# Side-chain replacements in a minibinder against a Pyrobaculum metallopeptidase domain-containing protein

The target was a metallopeptidase domain-containing protein from an unclassified Pyrobaculum, possibly a single domain of it, with the sequence: MEKIERILERYKIYIGVKDVKLVVRPYKTRDAFSDLTNRVIYLNEYLIDDEEVVEYLILRELIHIRLHMYPPMRYTGGLSYAEKFENTLYFLIPKEKVEEIREKMVKKLIEANRRLQ

The starting design was a 94-residue minibinder: SRLEQRIRLGRFVHNHVPRGADTAEEALEDFREVLRRAYEELGVDRIEFPGYGPLDAEEIARRVREAAEARGITDAEQARLAAYSVLEDLFAND

Co-folded model of the target and the binder:
Amino acid sequence: MEKIERILERYKIYIGVKDVKLVVRPYKTRDAFSDLTNRVIYLNEYLIDDEEVVEYLILRELIHIRLHMYPPMRYTGGLSYAEKFENTLYFLIPKEKVEEIREKMVKKLIEANRRLQ
Amino acid sequence: SRLEQRIRLGRFVHNHVPRGADTAEEALEDFREVLRRAYEELGVDRIEFPGYGPLDAEEIARRVREAAEARGITDAEQARLAAYSVLEDLFAND
């Protein structure tokens, strides 16, 4: 928990969001998600043993929270939501590493569910 | 496996949901297309959801549209949020 909170605090500052709470819960199929209005990140208990996965999930959810606060306007000619999300994410974690982390998460979720049965 | 299919569907949708729709109808259609692409990528016709049975992409899309209509949603962003809410409900029995 303390290590996870340090990761959250670091990326909160970098992404530029405040008042974000972190909750760890067991989920069968969800890696993480957020209550964007109340700024709560829910992390899957079965994934928190891998710092690389936690880092990715916290970053991913913080970017969504940021974009919920300041959604792109199509009419301005600026970058889309997807473009802003990808640019921010891939700047901090290279695309190839993101893909590797995503696949690792699927395998960890499958393994966790097998143990529950 | 059936569990892996659900996990990969959720990851695909979460990773590929487009933004930029002007209307709720466009947002709902964008979400339907992402679901179609996900099923195609996974190579499956139907995915089993505990409590809901086997669903194809169009059945999920229909549930999303029905939820948006029931809530009187006319805004693209609210339609997108309704889509996430329906997907969340499908995983609630996992």
């Amino acid at each position: 928990m303390e290590k996870i909170e340090r990761i959250l605090e670091r990326y909160k500052i970098y992404i530029g969001v405040k008042d974000v709470k972190l909750v760890v819960r067991p989920y069968k199929t969800r890696d993480a998600f957020s209550d964007l209005t109340n700024r709560v990140i829910y992390l899957n208990e079965y994934l928190i043993d891998d710092e690389e996965v936690v880092e990715y999930l916290i970053l991913r959810e913080l970017i969504h929270i940021r974009l919920h606060m300041y959604p792109p306007m199509r009419y301005t000619g600026g970058l889309s939501y997807a473009e802003k999300f990808e640019n921010t994410l891939y700047f901090l974690i290279p695309k190839e590493k993101v893909e590797e982390i995503r696949e690792k998460m699927v395998k960890k979720l499958i393994e966790a569910n097998r143990r529950l049965q | 496996s059936r569990l892996e299919q659900r996990i990969r569907l959720g990851r695909f949708v979460h990773n590929h949901v487009p933004r930029g729709a002007d209307t709720a109808e466009e947002a709902l259609e964008d979400f339907r297309e992402v679901l179609r692409r996900a099923y195609e990528e996974l190579g499956v016709d139907r995915i089993e959801f505990p409590g809901y049975g086997p669903l194809d992409a169009e059945e999920i899309a229909r549930r999303v549209r029905e939820a948006a209509e029931a809530r009187g949603i006319t805004d693209a962003e609210q339609a997108r949020l309704a889509a996430y809410s329906v997907l969340e409900d499908l995983f609630a029995n996992d």

The site on the target had two main parts. One ran from Y27 to T37 and comprised a loop bearing K28, T29 and R30, a short strand from A32 to D35, and a further loop. The other was helical and included R60, E61, H64, H68 and Y81, together with a stretch from R102 to N113. The binder faced this site with helix 1, the loop after it, and helix 4.

All structures and outcomes reported here were computed from a structural model, and although plausible, they have not been checked by experiment. Each mutant was compared with the parent sequence, meaning the best design up to that point.

## Helix 4 and the target's K28–R30 loop

The replacement E88M, in helix 4, sent computed binding sharply down, and the starting design remained the parent sequence. The glutamate had formed a salt bridge with target R30, whereas the methionine mutant could not be placed reliably on the target. Methionine has a similar reach but no charge, which suggested that the position needed an acidic group to meet the arginine.

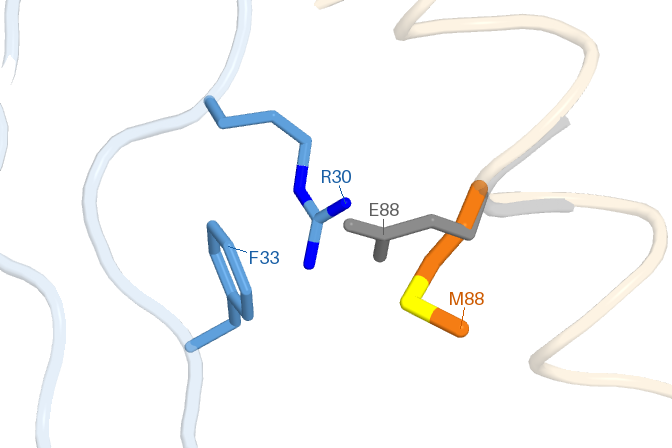
E88M laid onto the parent's pose, with the old side chain in gray, the new one in orange, and target R30 and F33 in blue. Each close-up shows one of several predicted models, with close polar atoms joined by dashes; a bond that most other predictions lack is treated as absent in the text.

With S85D, about a turn earlier in the same helix, computed binding went up, and this mutant became the parent sequence. The serine had made no lasting contact, while the aspartate formed a salt bridge with target R30. Farther along the interface, binder E77 gained hydrogen bonds to target T37 and the backbone of L36, although it also came near the like charge of target D35. Additional negative charge beside R30 probably helped to seat the whole helix.

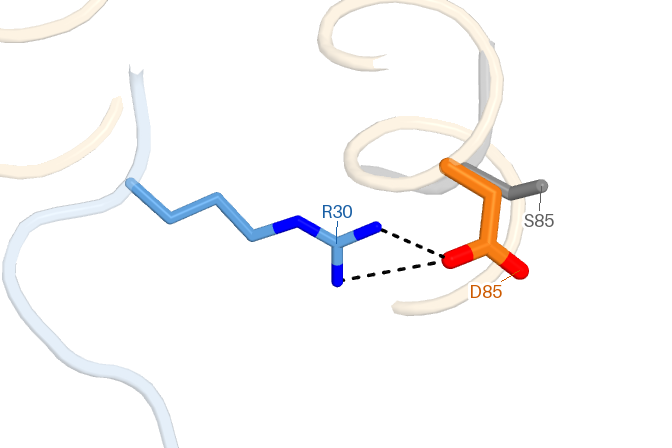
S85D beside target R30, with the old binder laid onto the new pose.

Computed binding fell steeply with E88A, which was discarded. In the new parent, binder E88 lay against target Y27, K28 and R30, hydrogen-bonded to the T29 side chain and the backbone from K28 to R30, and kept its salt bridge with R30. With alanine, no dependable binding arrangement emerged. A carboxylate can accept hydrogen bonds from the backbone amides of a loop while also pairing with a charge, and neither alanine nor methionine could supply that combination.

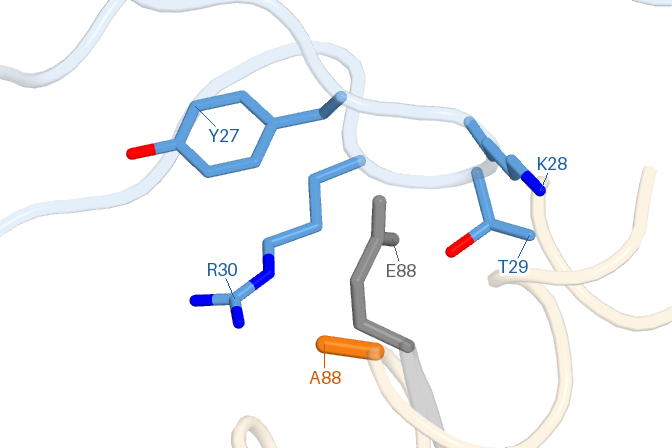
E88A laid onto the parent's pose, with target Y27, K28, T29 and R30.

F91A, near the end of helix 4, raised computed binding and was carried forward. The phenylalanine had rested on target K28 and T29, with its backbone hydrogen-bonded to K28. The alanine still touched T29, and the backbone hydrogen bond to K28 passed to binder A92. The ring thus appeared dispensable, and a smaller side chain may have let the end of the helix settle more easily against this polar loop.

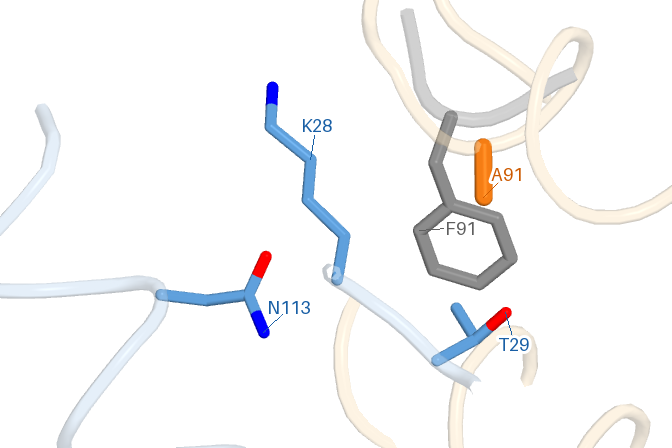
F91A with target K28, T29 and N113.

## Helix 1 at target T29

When R6Y was introduced into helix 1, computed binding went up, and the tyrosine joined the parent sequence. The arginine had only grazed target T29, but the tyrosine packed against it. Binder L3 also gained contact with target K28, binder E4 with V106 and binder I7 with T29. In exchange, binder I7, R11 and H14 lost their packing on target I110, V106 and R30, respectively. The ring plausibly offered T29 a broader surface, and removing a positive charge near a basic loop may also have helped.

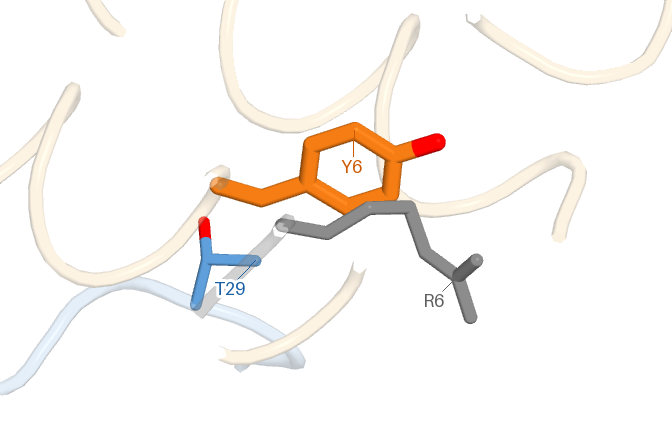
R6Y beside target T29.

## Around the target's strand and Y81

The charge reversal R80E, in helix 4, brought computed binding far down and was not kept. The arginine had hydrogen-bonded to the backbone of target S34 and lain against L36, whereas the glutamate held no stable contact. Helix 1 contacts also shifted, with binder R11 giving up its packing on target R102 and forming a salt bridge with D31. Arginine can donate a hydrogen bond to an exposed backbone carbonyl and glutamate cannot, which probably contributed to the loss, as might repulsion from target D35.

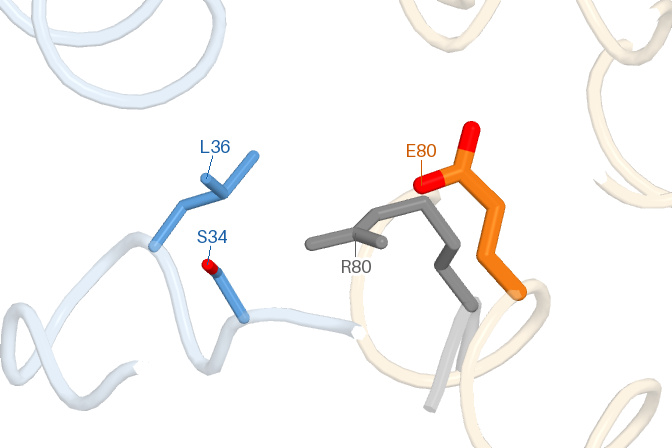
R80E with target S34 and L36.

Computed binding rose with P18E, in the loop after helix 1, and this mutant became the parent sequence. The proline had packed against target Y81, yet the glutamate found no regular partner, and a salt bridge between binder D30 and target R74 disappeared as well. The contacts therefore did not explain the gain.

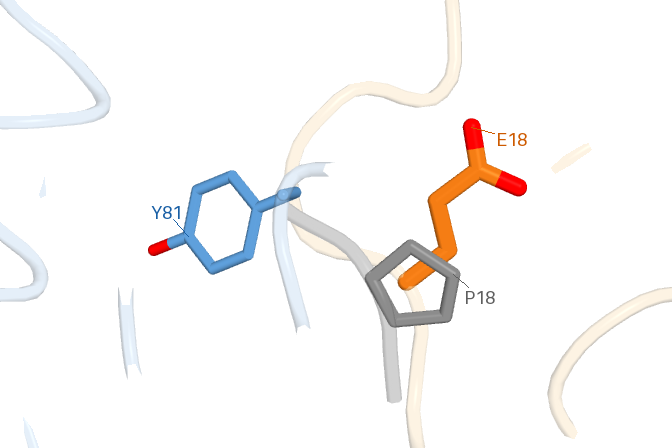
P18E near target Y81.

E77L, in helix 4, produced a large drop in computed binding, leaving the parent unchanged. Despite its closeness to the negative charge of target D35, the glutamate had packed against target L36 and hydrogen-bonded to its backbone. The leucine mutant had no well-defined position on the target. Any relief of charge repulsion was apparently outweighed by the loss of a polar group able to engage the backbone.

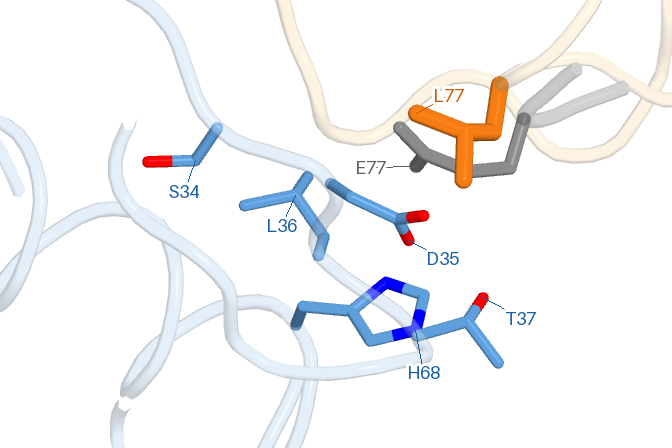
E77L with target S34, D35, L36, T37 and H68.

## Polar contacts of helices 1 and 4

In helix 1, R11Q lowered computed binding and was set aside. Like the arginine, the glutamine packed against target R102 and hydrogen-bonded to its backbone, but it could not preserve the salt bridge with target E103. Nearby packing was rearranged: binder I7 gained target V106 and I110, while binder Y6 lost T29 and binder H14 lost R60. The positive charge seemed to add something that the backbone hydrogen bond alone did not provide.

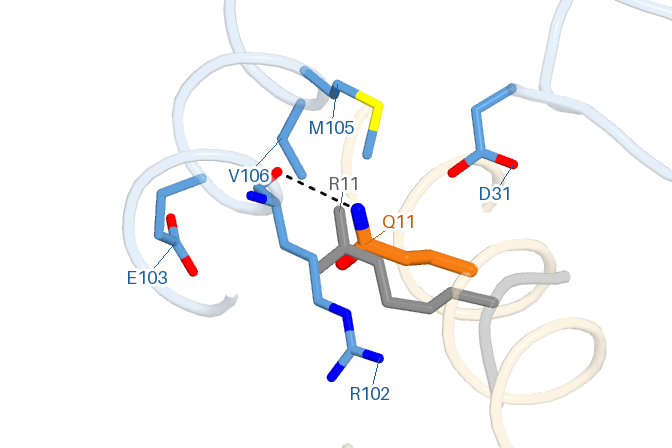
R11Q among target D31, R102, E103, M105 and V106.

Computed binding also went down with E77Q, though less than it had with leucine, and the parent was retained. The glutamine touched target L36 and H68 and removed the like-charge pairing with D35, but the hydrogen bond to the L36 backbone was gone. Both replacements at this position were consistent with that bond being worth more than the repulsion cost, with the more glutamate-like side chain causing less disruption.

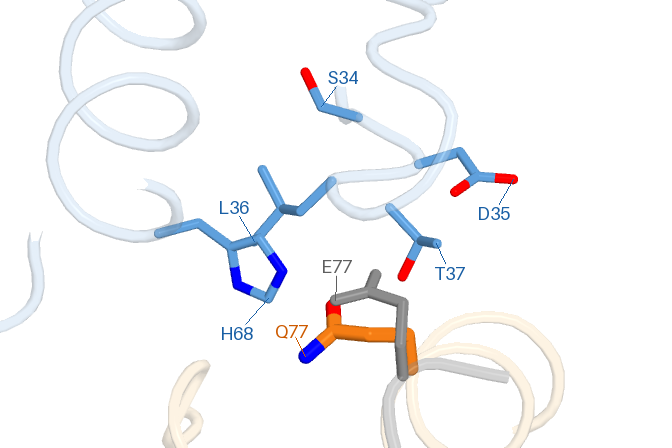
E77Q with target S34, D35, L36, T37 and H68.

Shortening a helix 4 side chain by E88D moved computed binding down, so the glutamate stayed. The aspartate still lay against target R30 and formed the salt bridge, but it lost the packing on Y27 and K28 and the hydrogen bonds to K28 and T29. Its penalty was smaller than those of methionine and alanine. Charge thus appeared to account for part of the role of E88, and the reach needed to enter the loop for the rest.

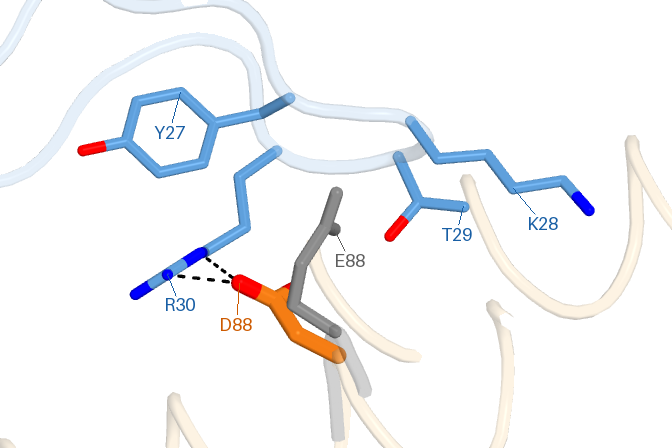
E88D with target Y27, K28, T29 and R30.

## Target F33 and the R102–N113 helix

With Y84W, in helix 4, computed binding went down by a wide margin, and the mutant was rejected. Both tyrosine and tryptophan packed against target R30 and F33, so the direct contacts offered no explanation. Elsewhere, binder R19 lost its hydrogen bond to target H64 and binder E88 its packing on Y27, although binder H14 gained a hydrogen bond to R60 and binder I7 reached V106. The larger ring may have disturbed the fit of neighbouring residues.

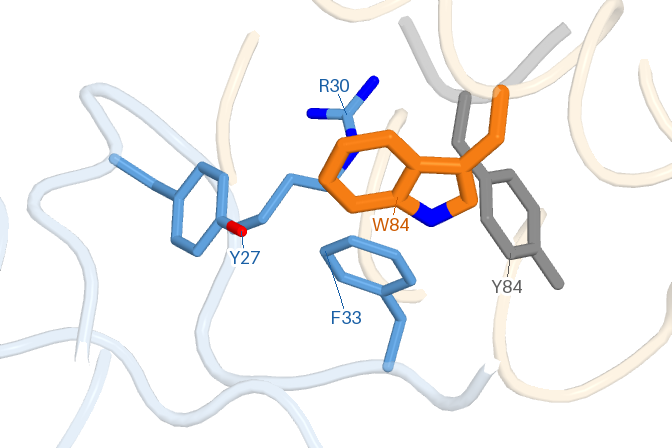
Y84W with target Y27, R30 and F33.

R8V, in helix 1, reduced computed binding and was not carried forward. The arginine had formed a salt bridge with target E103, whereas the short, nonpolar valine made no persistent contact. Binder R11 lost its own bridge to E103 too, and a new backbone hydrogen bond from binder D94 to target K28 did not make up the difference. Together with R11Q, this suggested that E103 was best met by arginines on successive turns of the helix.

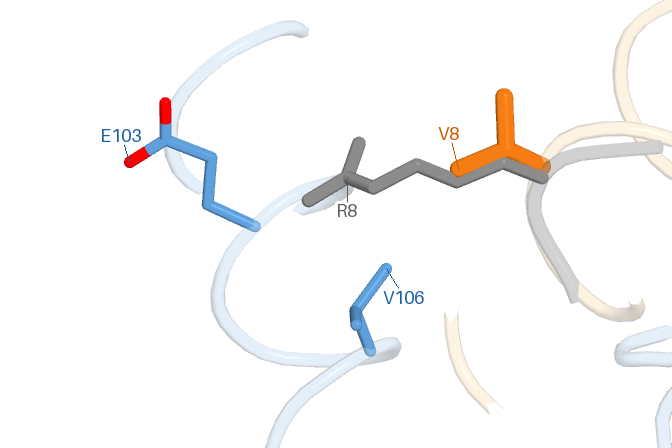
R8V near target E103 and V106.

A large fall in computed binding followed L81T, in helix 4, and the parent kept its leucine. That side chain had rested on F33 and D35 of the target's strand, while the threonine did not consistently reach the target. Binder R19 also lost contact with target L36 and binder L3 with I110, although binder H14 and N15 gained hydrogen bonds to R60. Threonine was probably too short to cover the strand, and its branching close to the backbone also suits a helix less well.

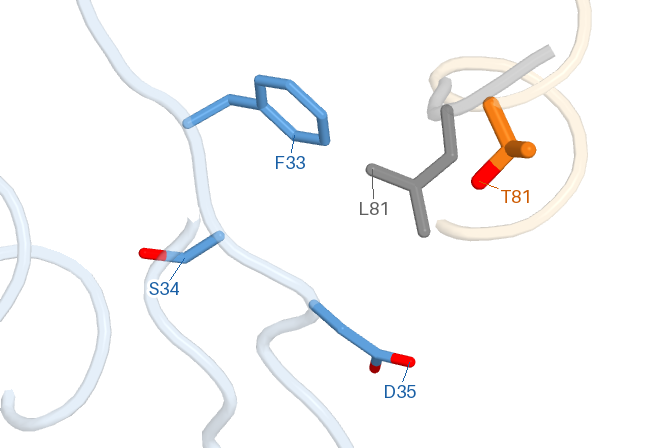
L81T with target F33, S34 and D35.

## Helix 1 between the target's loop and helix

The helix 1 replacement I7T drove computed binding far down and was discarded. The isoleucine had contacted both target T29 and L109, linking the two parts of the site. The mutant adopted a different pose, in which the threonine merely brushed target P72. A smaller side chain bearing a hydroxyl presumably could not supply the nonpolar packing that held helix 1 in place.

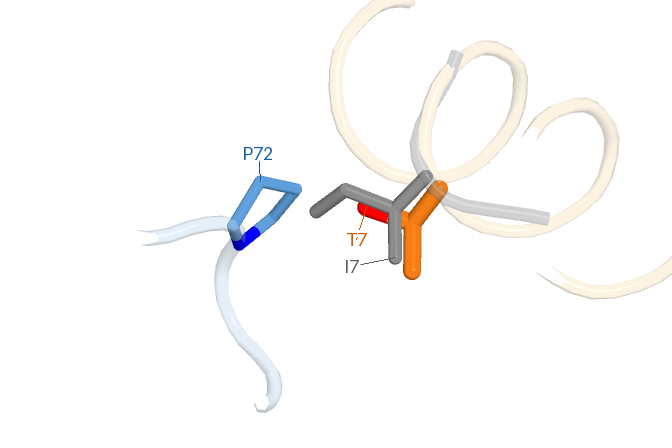
I7T near target P72, with the old binder laid onto the new pose.

At the adjacent position, computed binding dropped sharply with Y6Q, and the tyrosine was retained. Where the ring had packed against target T29, the glutamine scarcely met it, much like the original arginine. The contacts of binder L3 with target K28 and binder E4 with V106, which had arrived with the tyrosine, were lost, while binder I7 and R8 gained packing on the target's helix. The comparison suggested that a ring held helix 1 against the loop better than a flexible polar chain did.

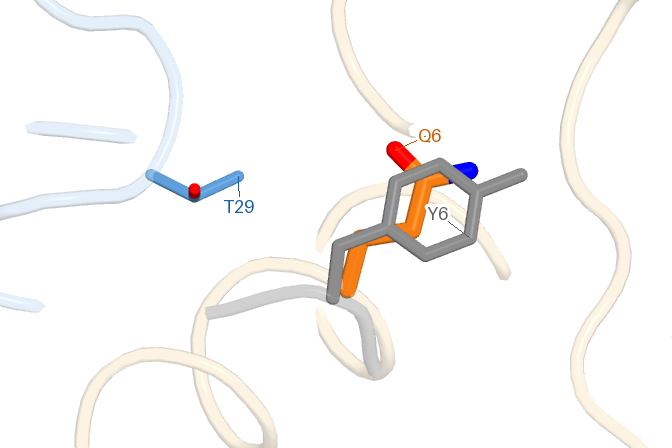
Y6Q beside target T29.

I7V took computed binding steeply down, again leaving the parent in place. The valine packed against target V106, L109 and I110 but lacked the isoleucine's contact with T29. Binder Y6 also came away from T29, and binder L3 from K28. Helix 1 seemed to have leaned toward the target's helix at the expense of the loop. Since valine and threonine are both a carbon shorter than isoleucine, nonpolar character was apparently insufficient without the full length.

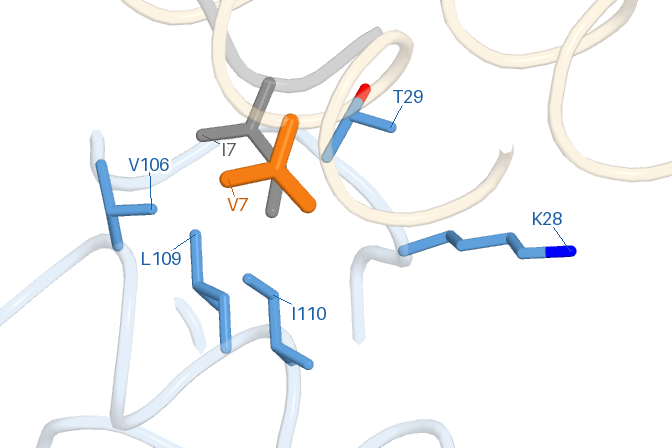
I7V among target K28, T29, V106, L109 and I110.

## Helix 4 along the target's strand

For L81H, computed binding went down, though less than for L81T, and the replacement was not adopted. The histidine kept the packing on target F33, lost that on D35, and hydrogen-bonded to the backbone of S34. Binder R80 meanwhile lost its own bond to that backbone and its contact with target L36. New hydrogen bonds from binder H14 and E77 to the backbone of target A32 and T37 did not offset these changes. Histidine probably covered the strand better than threonine but competed with its neighbour R80.

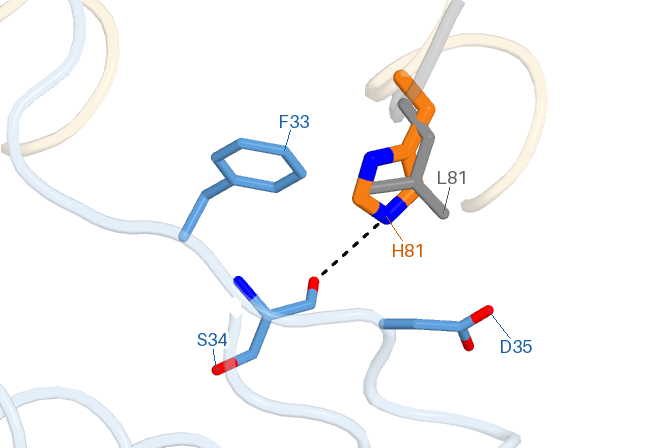
L81H with target F33, S34 and D35.

## The interface as a whole

The best design carried S85D, F91A, R6Y and P18E. Its computed binding was far above that of the starting design, and its interface was predicted with confidence.

Its sequence was: SRLEQYIRLGRFVHNHVERGADTAEEALEDFREVLRRAYEELGVDRIEFPGYGPLDAEEIARRVREAAEARGITDAEQARLAAYDVLEDLAAND

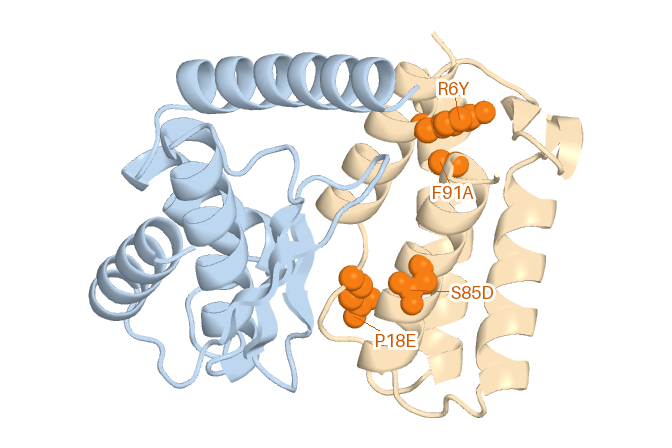
The whole final complex, with the target in pale blue, the binder in pale orange, and the side chains changed by R6Y, P18E, S85D and F91A as orange spheres.

On binder helix 4, the predictions favored acidic residues facing the target's K28–R30 loop: a glutamate at position 88, long enough to hydrogen-bond to the backbone, and an aspartate at 85 paired with R30. Along the target's strand, they favored glutamate at binder position 77 and arginine at 80 for backbone hydrogen bonds, with leucine at 81 and tyrosine at 84 covering target F33. Alanine was preferred to phenylalanine at binder position 91.

On helix 1, the predictions favored tyrosine at position 6 against target T29, isoleucine at 7 spanning target T29 and L109, and arginines at 8 and 11 paired with target E103. Glutamate was preferred to proline at binder position 18, for reasons that remained unclear.

The predictions argued against removing the charges at binder positions 8, 11, 77 and 88, or reversing that at 80. They also disfavored shorter side chains at 7, 81 and 88, histidine at 81, a flexible polar residue at 6 and a larger ring at 84. Even conservative replacements such as I7V, E88D and Y84W lowered computed binding, suggesting that this site selected for side-chain length and shape as well as chemical class.